Client: Which surface of the target, a Rieske domain-containing protein from Sedentaria, does this nanobody cover?

The target sequence is: MADSNWHKVGDVTSLSRRRCHPLYAETNKNDDLVLLFARGQFHAMEAWCSHLGGPLFKGDIEDFQGRPHIMCPWHGYMFDVEKGTNSIGLRQEVFPTKVEEGHVWVQYKCPLKLEPIGR

The starting nanobody is: DVQLQASGGGSVQAGGSLRLSCVASQNVSIFTTLGWYRQVPGSQRERVALIYVDILDYAGSVEGRFTISRDNAKNSIYLQMNNLKPEDSAVYYCRAVRYGVYWGQGTQVTVSS

A model of the two together, with the target as the first chain:
């Protein structure tokens, strides 16, 4: 039985043109996610770096030890895009994604928007 | 603000060696991430070698031939390039990250067969 907490976030073709998109949560800024596109697949994780809160959606995705990682632009900490872990013990929570009928969906506690919310 | 000055490029025959240097305006020990990238005209910049904290990581095409290192006393990072091949020809850029991404100006490496 499918979980009812799947939220449509956008069109696959549009979203696959960039490696990172902020996903704005309706609840509050701390609930924002980043949508990542690497090696033909979408991933979702917490938007704010677990080190000191840097904006992962402003970073870039680079290979490290054979796997794609998102690099925080503040201090350069990198997180495995699939696992959310890194080699020094920091962790980002990750969330399921899927592609259905040309759209990207994220399983999350609240709706997510591609445009900033006036909160 | 971080300034990076790259040097050490040049022309060499296949099988030869070069050592690239990059001098930073700040102590290189303060950076979590330091690296060398390269770019051939018409292509995107690609990662060659990275120091992440104390972990060294290399592109597969250069592993075993190139060695990245740093010297904190000289505020420098290096790329030792051995057994060079024509496909290694590119402009090489050093990079550092600290509240932003900073690049050196590039140094040309040309390997002739």
């Amino acid at each position: 039985m499918a979980d009812s907490n799947w939220h449509k976030v956008g069109d696959v073709t549009s979203l696959s043109r960039r490696r990172c998109h902020p996903l704005y949560a309706e609840t509050n800024k701390n609930d924002d996610l980043v949508l990542l596109f690497a090696r033909g697949q979408f991933h979702a994780m917490e938007a704010w770096c677990s080190h000191l809160g840097g904006p992962l959606f402003k970073g870039d995705i680079e290979d490290f030890q054979g796997r794609p990682h998102i690099m925080c632009p503040w201090h350069g900490y990198m997180f495995d895009v699939e696992k959310g872990t890194n080699s020094i013990g920091l962790r980002q929570e990750v969330f399921p994604t899927k592609v259905e009928e040309g759209h990207v969906w994220v399983q999350y506690k609240c709706p997510l928007k591609l445009e900033p919310i006036g909160r | 603000d971080v300034q990076l000055q790259a040097s050490g490029g040049g022309s060499v025959q296949a099988g030869g060696s070069l050592r690239l240097s990059c001098v930073a305006s700040q102590n290189v020990s303060i950076f979590t991430t330091l690296g060398w990238y390269r770019q051939v005209p018409g292509s995107q910049r690609e990662r060659v070698a990275l120091i992440y904290v104390d972990i060294l990581d290399y592109a597969g095409s250069v592993e075993g031939r190139f060695t990245i290192s740093r010297d904190n006393a000289k505020n420098s990072i290096y790329l030792q390039m051995n057994n060079l091949k024509p496909e290694d020809s590119a402009v090489y850029y050093c990079r550092a990250v600290r509240y932003g991404v900073y690049w050196g100006q590039g140094t040309q490496v040309t390997v002739s067969s």

Consultant: It covers strands bearing the target's Glu62, Phe64, Met71 and Gly76 through Met78, plus loops that include Pro73 through His75 and Ile88. Numbering runs sequentially along each chain, without an antibody scheme. All structures and binding changes here are computed predictions, not laboratory measurements.

Client: The first round changes the binder's Val97 to Ile. In CDR3, the valine rests against the target's Met71, Pro73 and Gly76. What happens?

Consultant: The edit comes out ahead in the prediction, and this variant becomes the working design. Isoleucine meets the same three residues, and its extra carbon probably fills that largely nonpolar spot better. The binder's Tyr37 also gains packing against the target's Glu62.

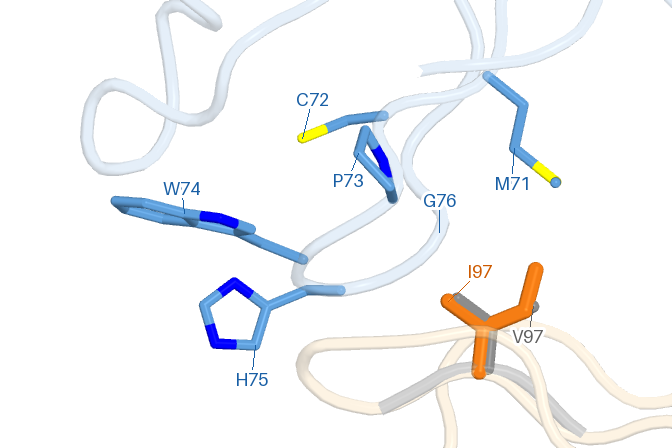
Val97 to Ile beside target residues Met71 through Gly76, with the old side chain gray, the new one orange and the target's residues blue. These views use one predicted model apiece and draw its polar contacts as dashes; the text goes by what most predictions agree on, which may be fewer bonds.

Client: What about Thr32 to Gly in CDR1 with Asp57 to Trp in CDR2? Thr32 touches the target's Tyr77 and hydrogen-bonds to the His75 backbone. Asp57 touches its Phe64 and Gln65, bonding to the latter's backbone.

Consultant: The pair is predicted to weaken binding greatly and is dropped. The nanobody cannot be placed reliably, so there are no new contacts to interpret, and either edit could be responsible.

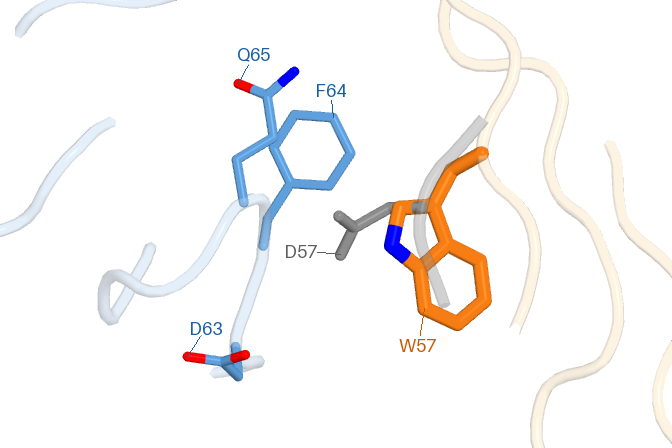
Asp57 to Trp near the target's Asp63, Phe64 and Gln65.

Client: And Tyr99 to Gly? This CDR3 tyrosine lies against the target's Trp74 and His75, with a hydrogen bond to His75 and a backbone-to-backbone one to Trp74.

Consultant: It falls far behind the working design in the prediction, with no dependable bound arrangement. Glycine removes the ring and loosens the backbone, and both effects may matter.

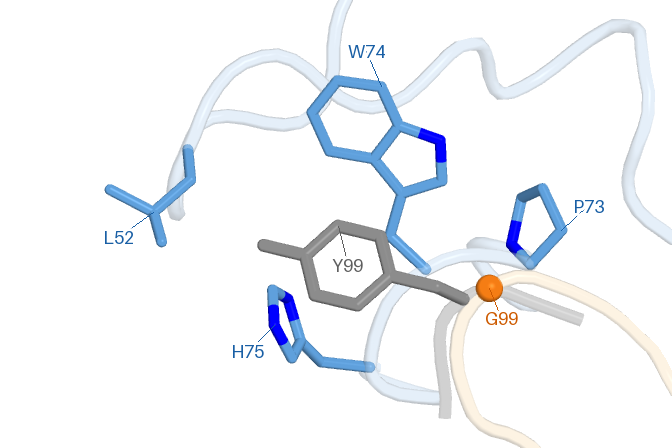
Tyr99 to Gly with the target's Leu52, Pro73, Trp74 and His75.

Client: The next round pairs Val53 to Gly in CDR2 with Arg98 to Phe in CDR3. Val53 only grazes the target's Ile88, and Arg98 hardly reaches its Trp74 and His75.

Consultant: This variant is predicted to bind more tightly, and both edits join the working design. Gly53 stays marginal, while Phe98 settles against the target's His75. The binder's Thr33, Tyr52 and Ile97 gain packing against the target's Gly76, Ile88 and His75, respectively, though Thr32 loses its hydrogen bond. An aromatic ring beside histidine is a plausible benefit, but neither edit is tested alone.

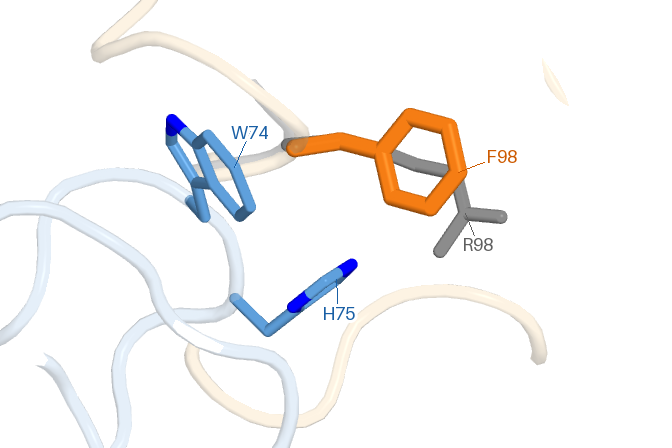
Arg98 to Phe beside the target's Trp74 and His75.

Client: How about Thr33 to Trp with Asp57 to Leu? Thr33, in CDR1, touches the target's Gly76 and hydrogen-bonds to its backbone. Asp57 still meets the target's Phe64 and Gln65.

Consultant: Predicted binding is much weaker, so neither is kept. Trp33 reaches the target's Met71 and Gly76 without the hydrogen bond, Leu57 retains only Phe64, and the binder's Tyr52 loses the target's Ile88. Tryptophan may be too bulky, or replacing the aspartate may be costly.

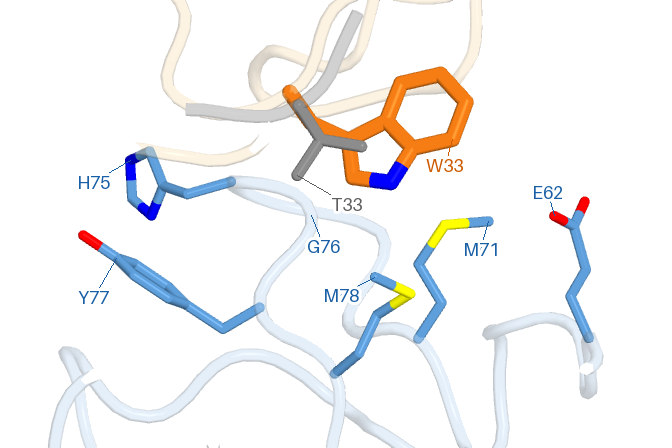
Thr33 to Trp among target residues including Met71, Gly76 and Met78.

Client: Leu50, in CDR2, leans on the target's Phe64 and Met78. What does Leu50 to Ile do?

Consultant: It comes out about level in the prediction, and leucine stays. Isoleucine gives up both contacts and just brushes the target's Glu62, suggesting that this packing contributes little.

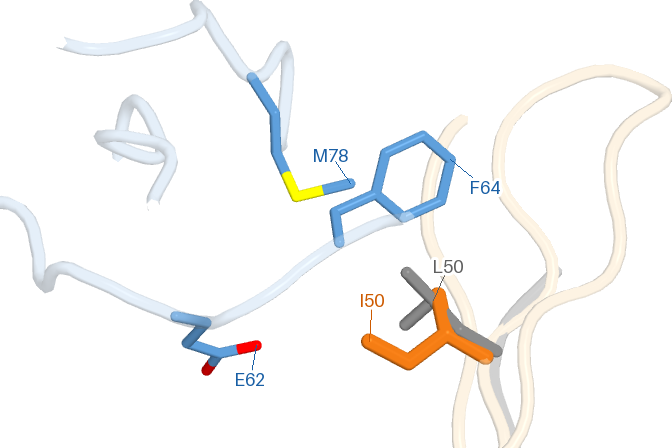
Leu50 to Ile with the target's Glu62, Phe64 and Met78.

Client: Ile55, in the same loop, also touches the target's Phe64. What about Ile55 to Leu?

Consultant: Predicted binding is essentially unchanged, so Ile55 remains. Leucine keeps the Phe64 contact, which apparently accepts either branching pattern.

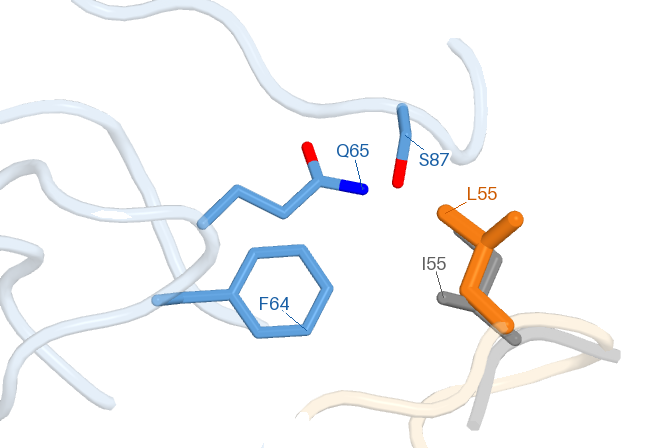
Ile55 to Leu near the target's Phe64, Gln65 and Ser87.

Client: What happens with Thr33 to Leu, given threonine's packing and hydrogen bond at the target's Gly76?

Consultant: The prediction shows no real difference, and the working design stands. Leucine lacks the bond but touches the target's Met71, Gly76 and Met78. Meanwhile the binder's Leu50 loses the target's Phe64, and its Arg95 loses Met71. Gains and losses may cancel.

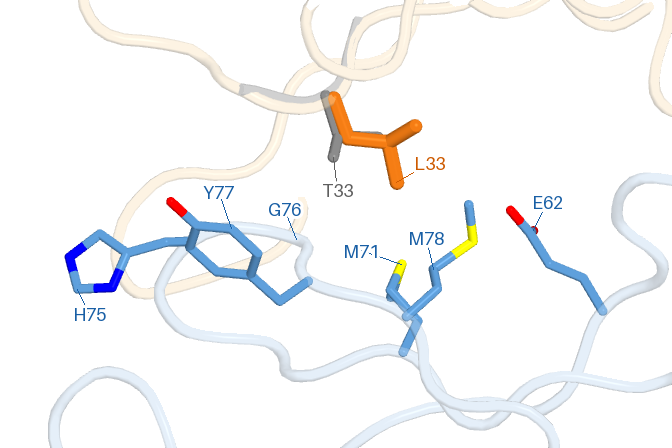
Thr33 to Leu with target residues including Met71, Gly76 and Met78.

Client: And Leu50 to Trp, where leucine meets the target's Phe64 and Met78?

Consultant: That is predicted to weaken binding sharply and is discarded. Tryptophan keeps both partners and adds the target's Glu62, so the contacts alone don't explain it. Perhaps the large ring crowds the area around that glutamate.

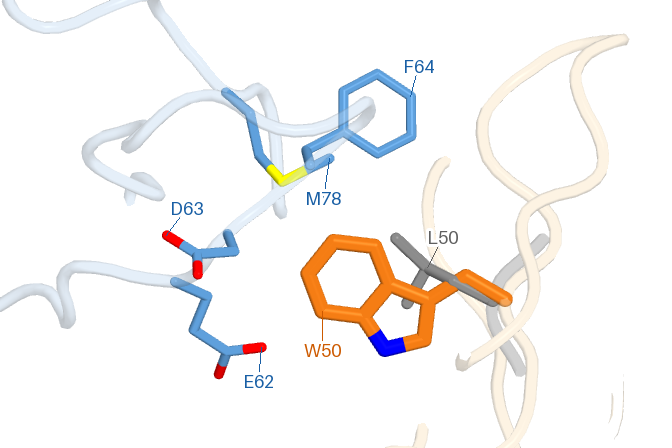
Leu50 to Trp beside the target's Glu62, Asp63, Phe64 and Met78.

Client: Another round combines Tyr52 to Asn with Ile55 to His, both in CDR2. Tyr52 touches the target's Phe64, Tyr77, Met78 and Ile88, and hydrogen-bonds to Asn86 and the Met78 backbone. Ile55 touches Phe64.

Consultant: Together they come out far behind in the prediction and are left out. Asn52 keeps the target's Phe64 and Met78 and bonds to the Gly76 backbone instead, while His55 moves to the target's Ser87. Reduced hydrophobic coverage is a likely cause, though the two effects cannot be separated.

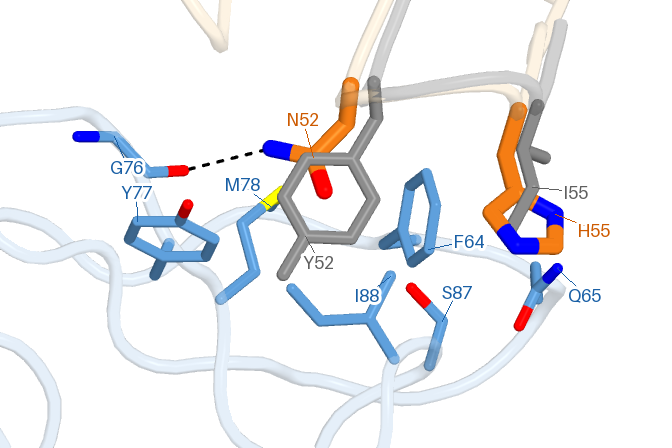
Tyr52 to Asn and Ile55 to His with target residues including Phe64, Tyr77, Met78 and Ser87.

Client: What about Tyr52 to Arg alone, replacing that same ring among the target's Phe64, Tyr77, Met78 and Ile88?

Consultant: The variant is predicted to bind far more weakly, so tyrosine stays. No trustworthy placement emerges, but a flexible, charged chain probably suits this hydrophobic patch poorly.

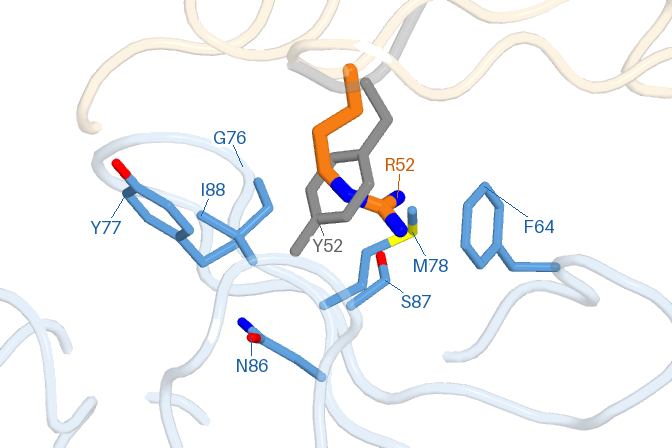
Tyr52 to Arg, laid onto the working design's pose, with target residues including Phe64, Tyr77, Met78 and Ile88.

Client: How does Thr33 to Ser compare, again starting from threonine bonded to the target's Gly76?

Consultant: It roughly ties in the prediction and is not adopted. Serine only skims the target's His75 and Gly76, and the binder's Tyr52 loses its bond to the target's Asn86. Neither hydrogen bond seems essential.

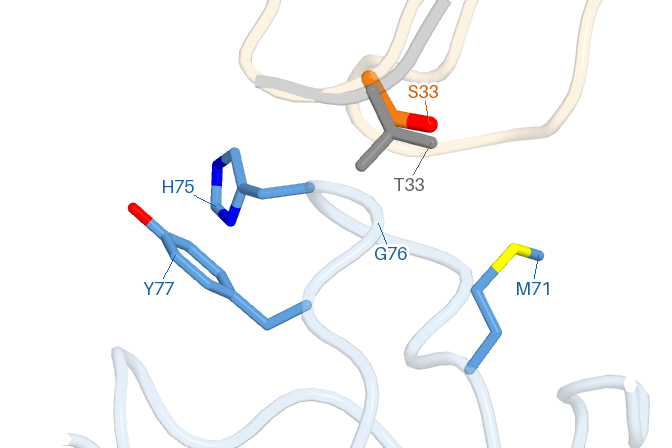
Thr33 to Ser near the target's Met71, His75, Gly76 and Tyr77.

Client: And Thr33 to Asn, at that same contact with the target's Gly76?

Consultant: This edit is predicted to strengthen binding and enters the working design. Asparagine keeps both the packing and the backbone hydrogen bond, while the binder's Tyr52 loses its bond to the target's Asn86. The contacts don't account for the gain, although the amide might offer better bonding geometry.

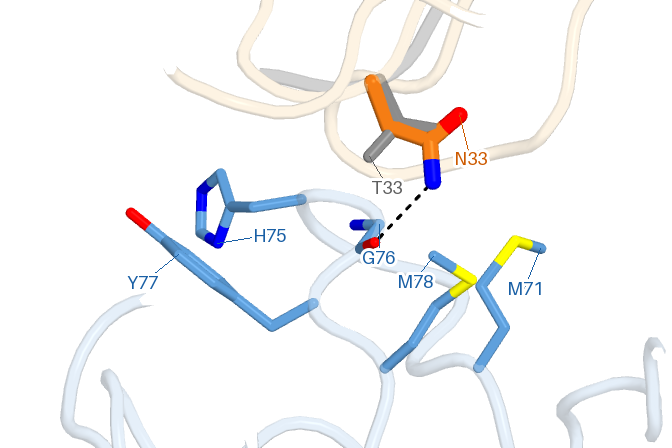
Thr33 to Asn with the target's Met71 and His75 through Met78.

Client: The binder's Thr32 now touches only the target's Tyr77. What does Thr32 to Met do?

Consultant: Predicted binding holds about steady, so threonine remains. Methionine keeps Tyr77 and extends to the target's Ile88, but that may only offset the cost of ordering a flexible chain.

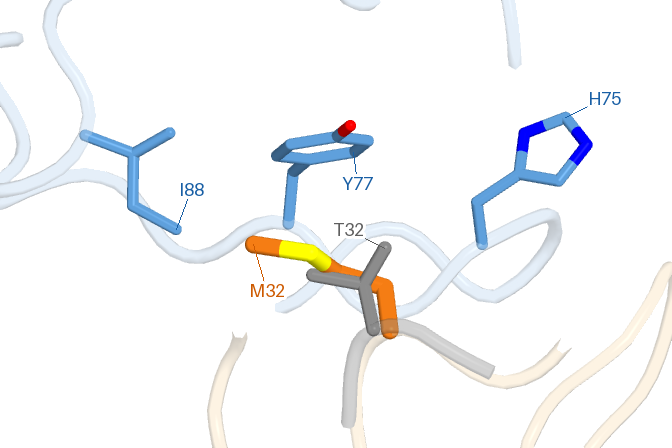
Thr32 to Met beside the target's His75, Tyr77 and Ile88.

Client: What about Tyr99 to Arg, where tyrosine packs against and hydrogen-bonds with the target's Trp74 and His75?

Consultant: It comes out behind in the prediction and is set aside. Arginine preserves only the backbone bond to Trp74. Since glycine also fares poorly here, the tyrosine side chain itself probably matters.

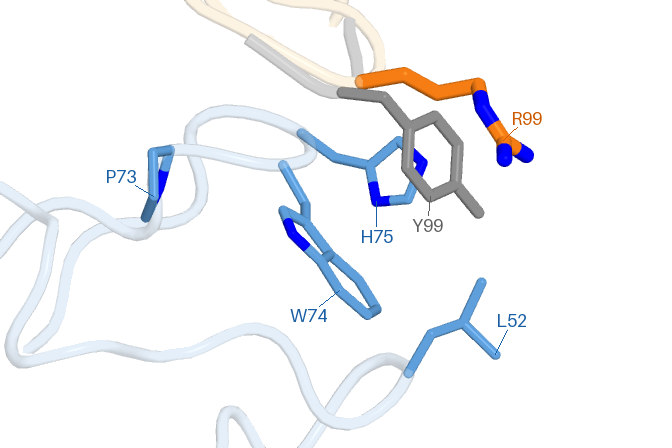
Tyr99 to Arg with the target's Leu52, Pro73, Trp74 and His75.

Client: Gly100, in CDR3, forms a backbone-to-backbone hydrogen bond with the target's Pro73. How does Gly100 to Met fare?

Consultant: It is predicted to bind more weakly, so glycine stays. The bond survives, leaving no explanation in the contacts. The loop may favor a backbone shape that glycine adopts more easily.

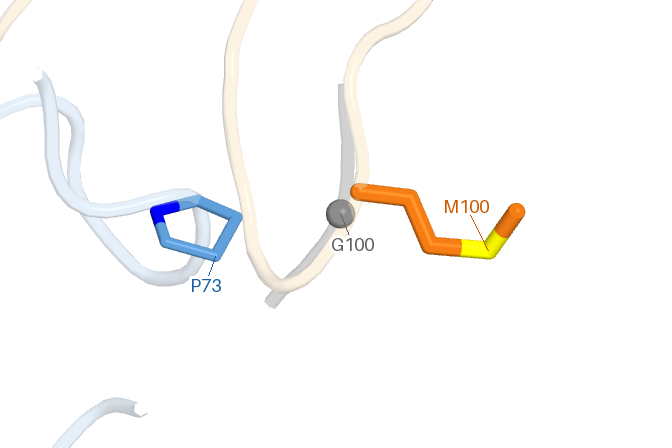
Gly100 to Met beside the target's Pro73.

Client: Which design is best overall?

Consultant: The one carrying Thr33 to Asn, Val53 to Gly, Val97 to Ile and Arg98 to Phe. It comes out far ahead of the start in the prediction, with a confidently modelled interface.

Its sequence is: DVQLQASGGGSVQAGGSLRLSCVASQNVSIFTNLGWYRQVPGSQRERVALIYGDILDYAGSVEGRFTISRDNAKNSIYLQMNNLKPEDSAVYYCRAIFYGVYWGQGTQVTVSS

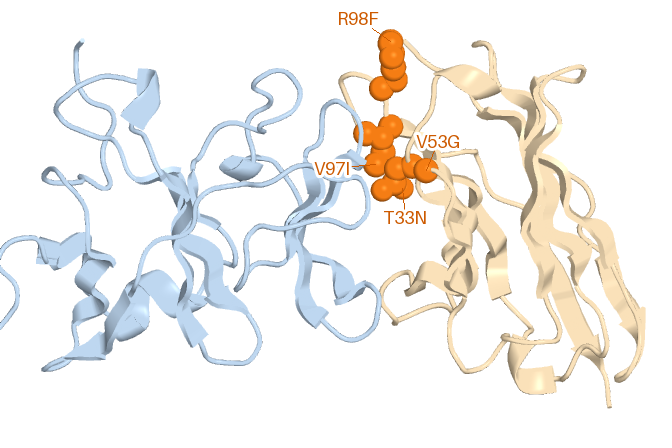
The whole final complex, with the target pale blue, the binder pale orange and the side chains that differ from the start as orange spheres.

Client: So what does this target want from a binder?

Consultant: The predictions favor a CDR3 that fits closely around the target's Pro73 through Gly76: aliphatic Ile97, aromatic Tyr99 and Gly100, the latter two making backbone hydrogen bonds. Phe98 adds a ring against the target's His75, though its support comes only in combination with Gly53.

In CDR2, they favor tyrosine at 52, spanning the target's Phe64, Tyr77, Met78 and Ile88, with medium aliphatic side chains at 50 and 55. In CDR1, asparagine does best at 33, where threonine, serine and leucine are tolerated. The target's Glu62 is met by salt bridges from the binder's Arg47 and Arg95 and a hydrogen bond from Tyr37, although no round tests those positions.

The predictions argue against tryptophan at binder position 50, arginine at 52, glycine or arginine at 99, and methionine at 100. Both pairs that replace Asp57 also fall far behind, without isolating it as the cause. Added contacts alone are a poor guide: predicted binding favors keeping the rings of Tyr52 and Tyr99 and refining the fit around them.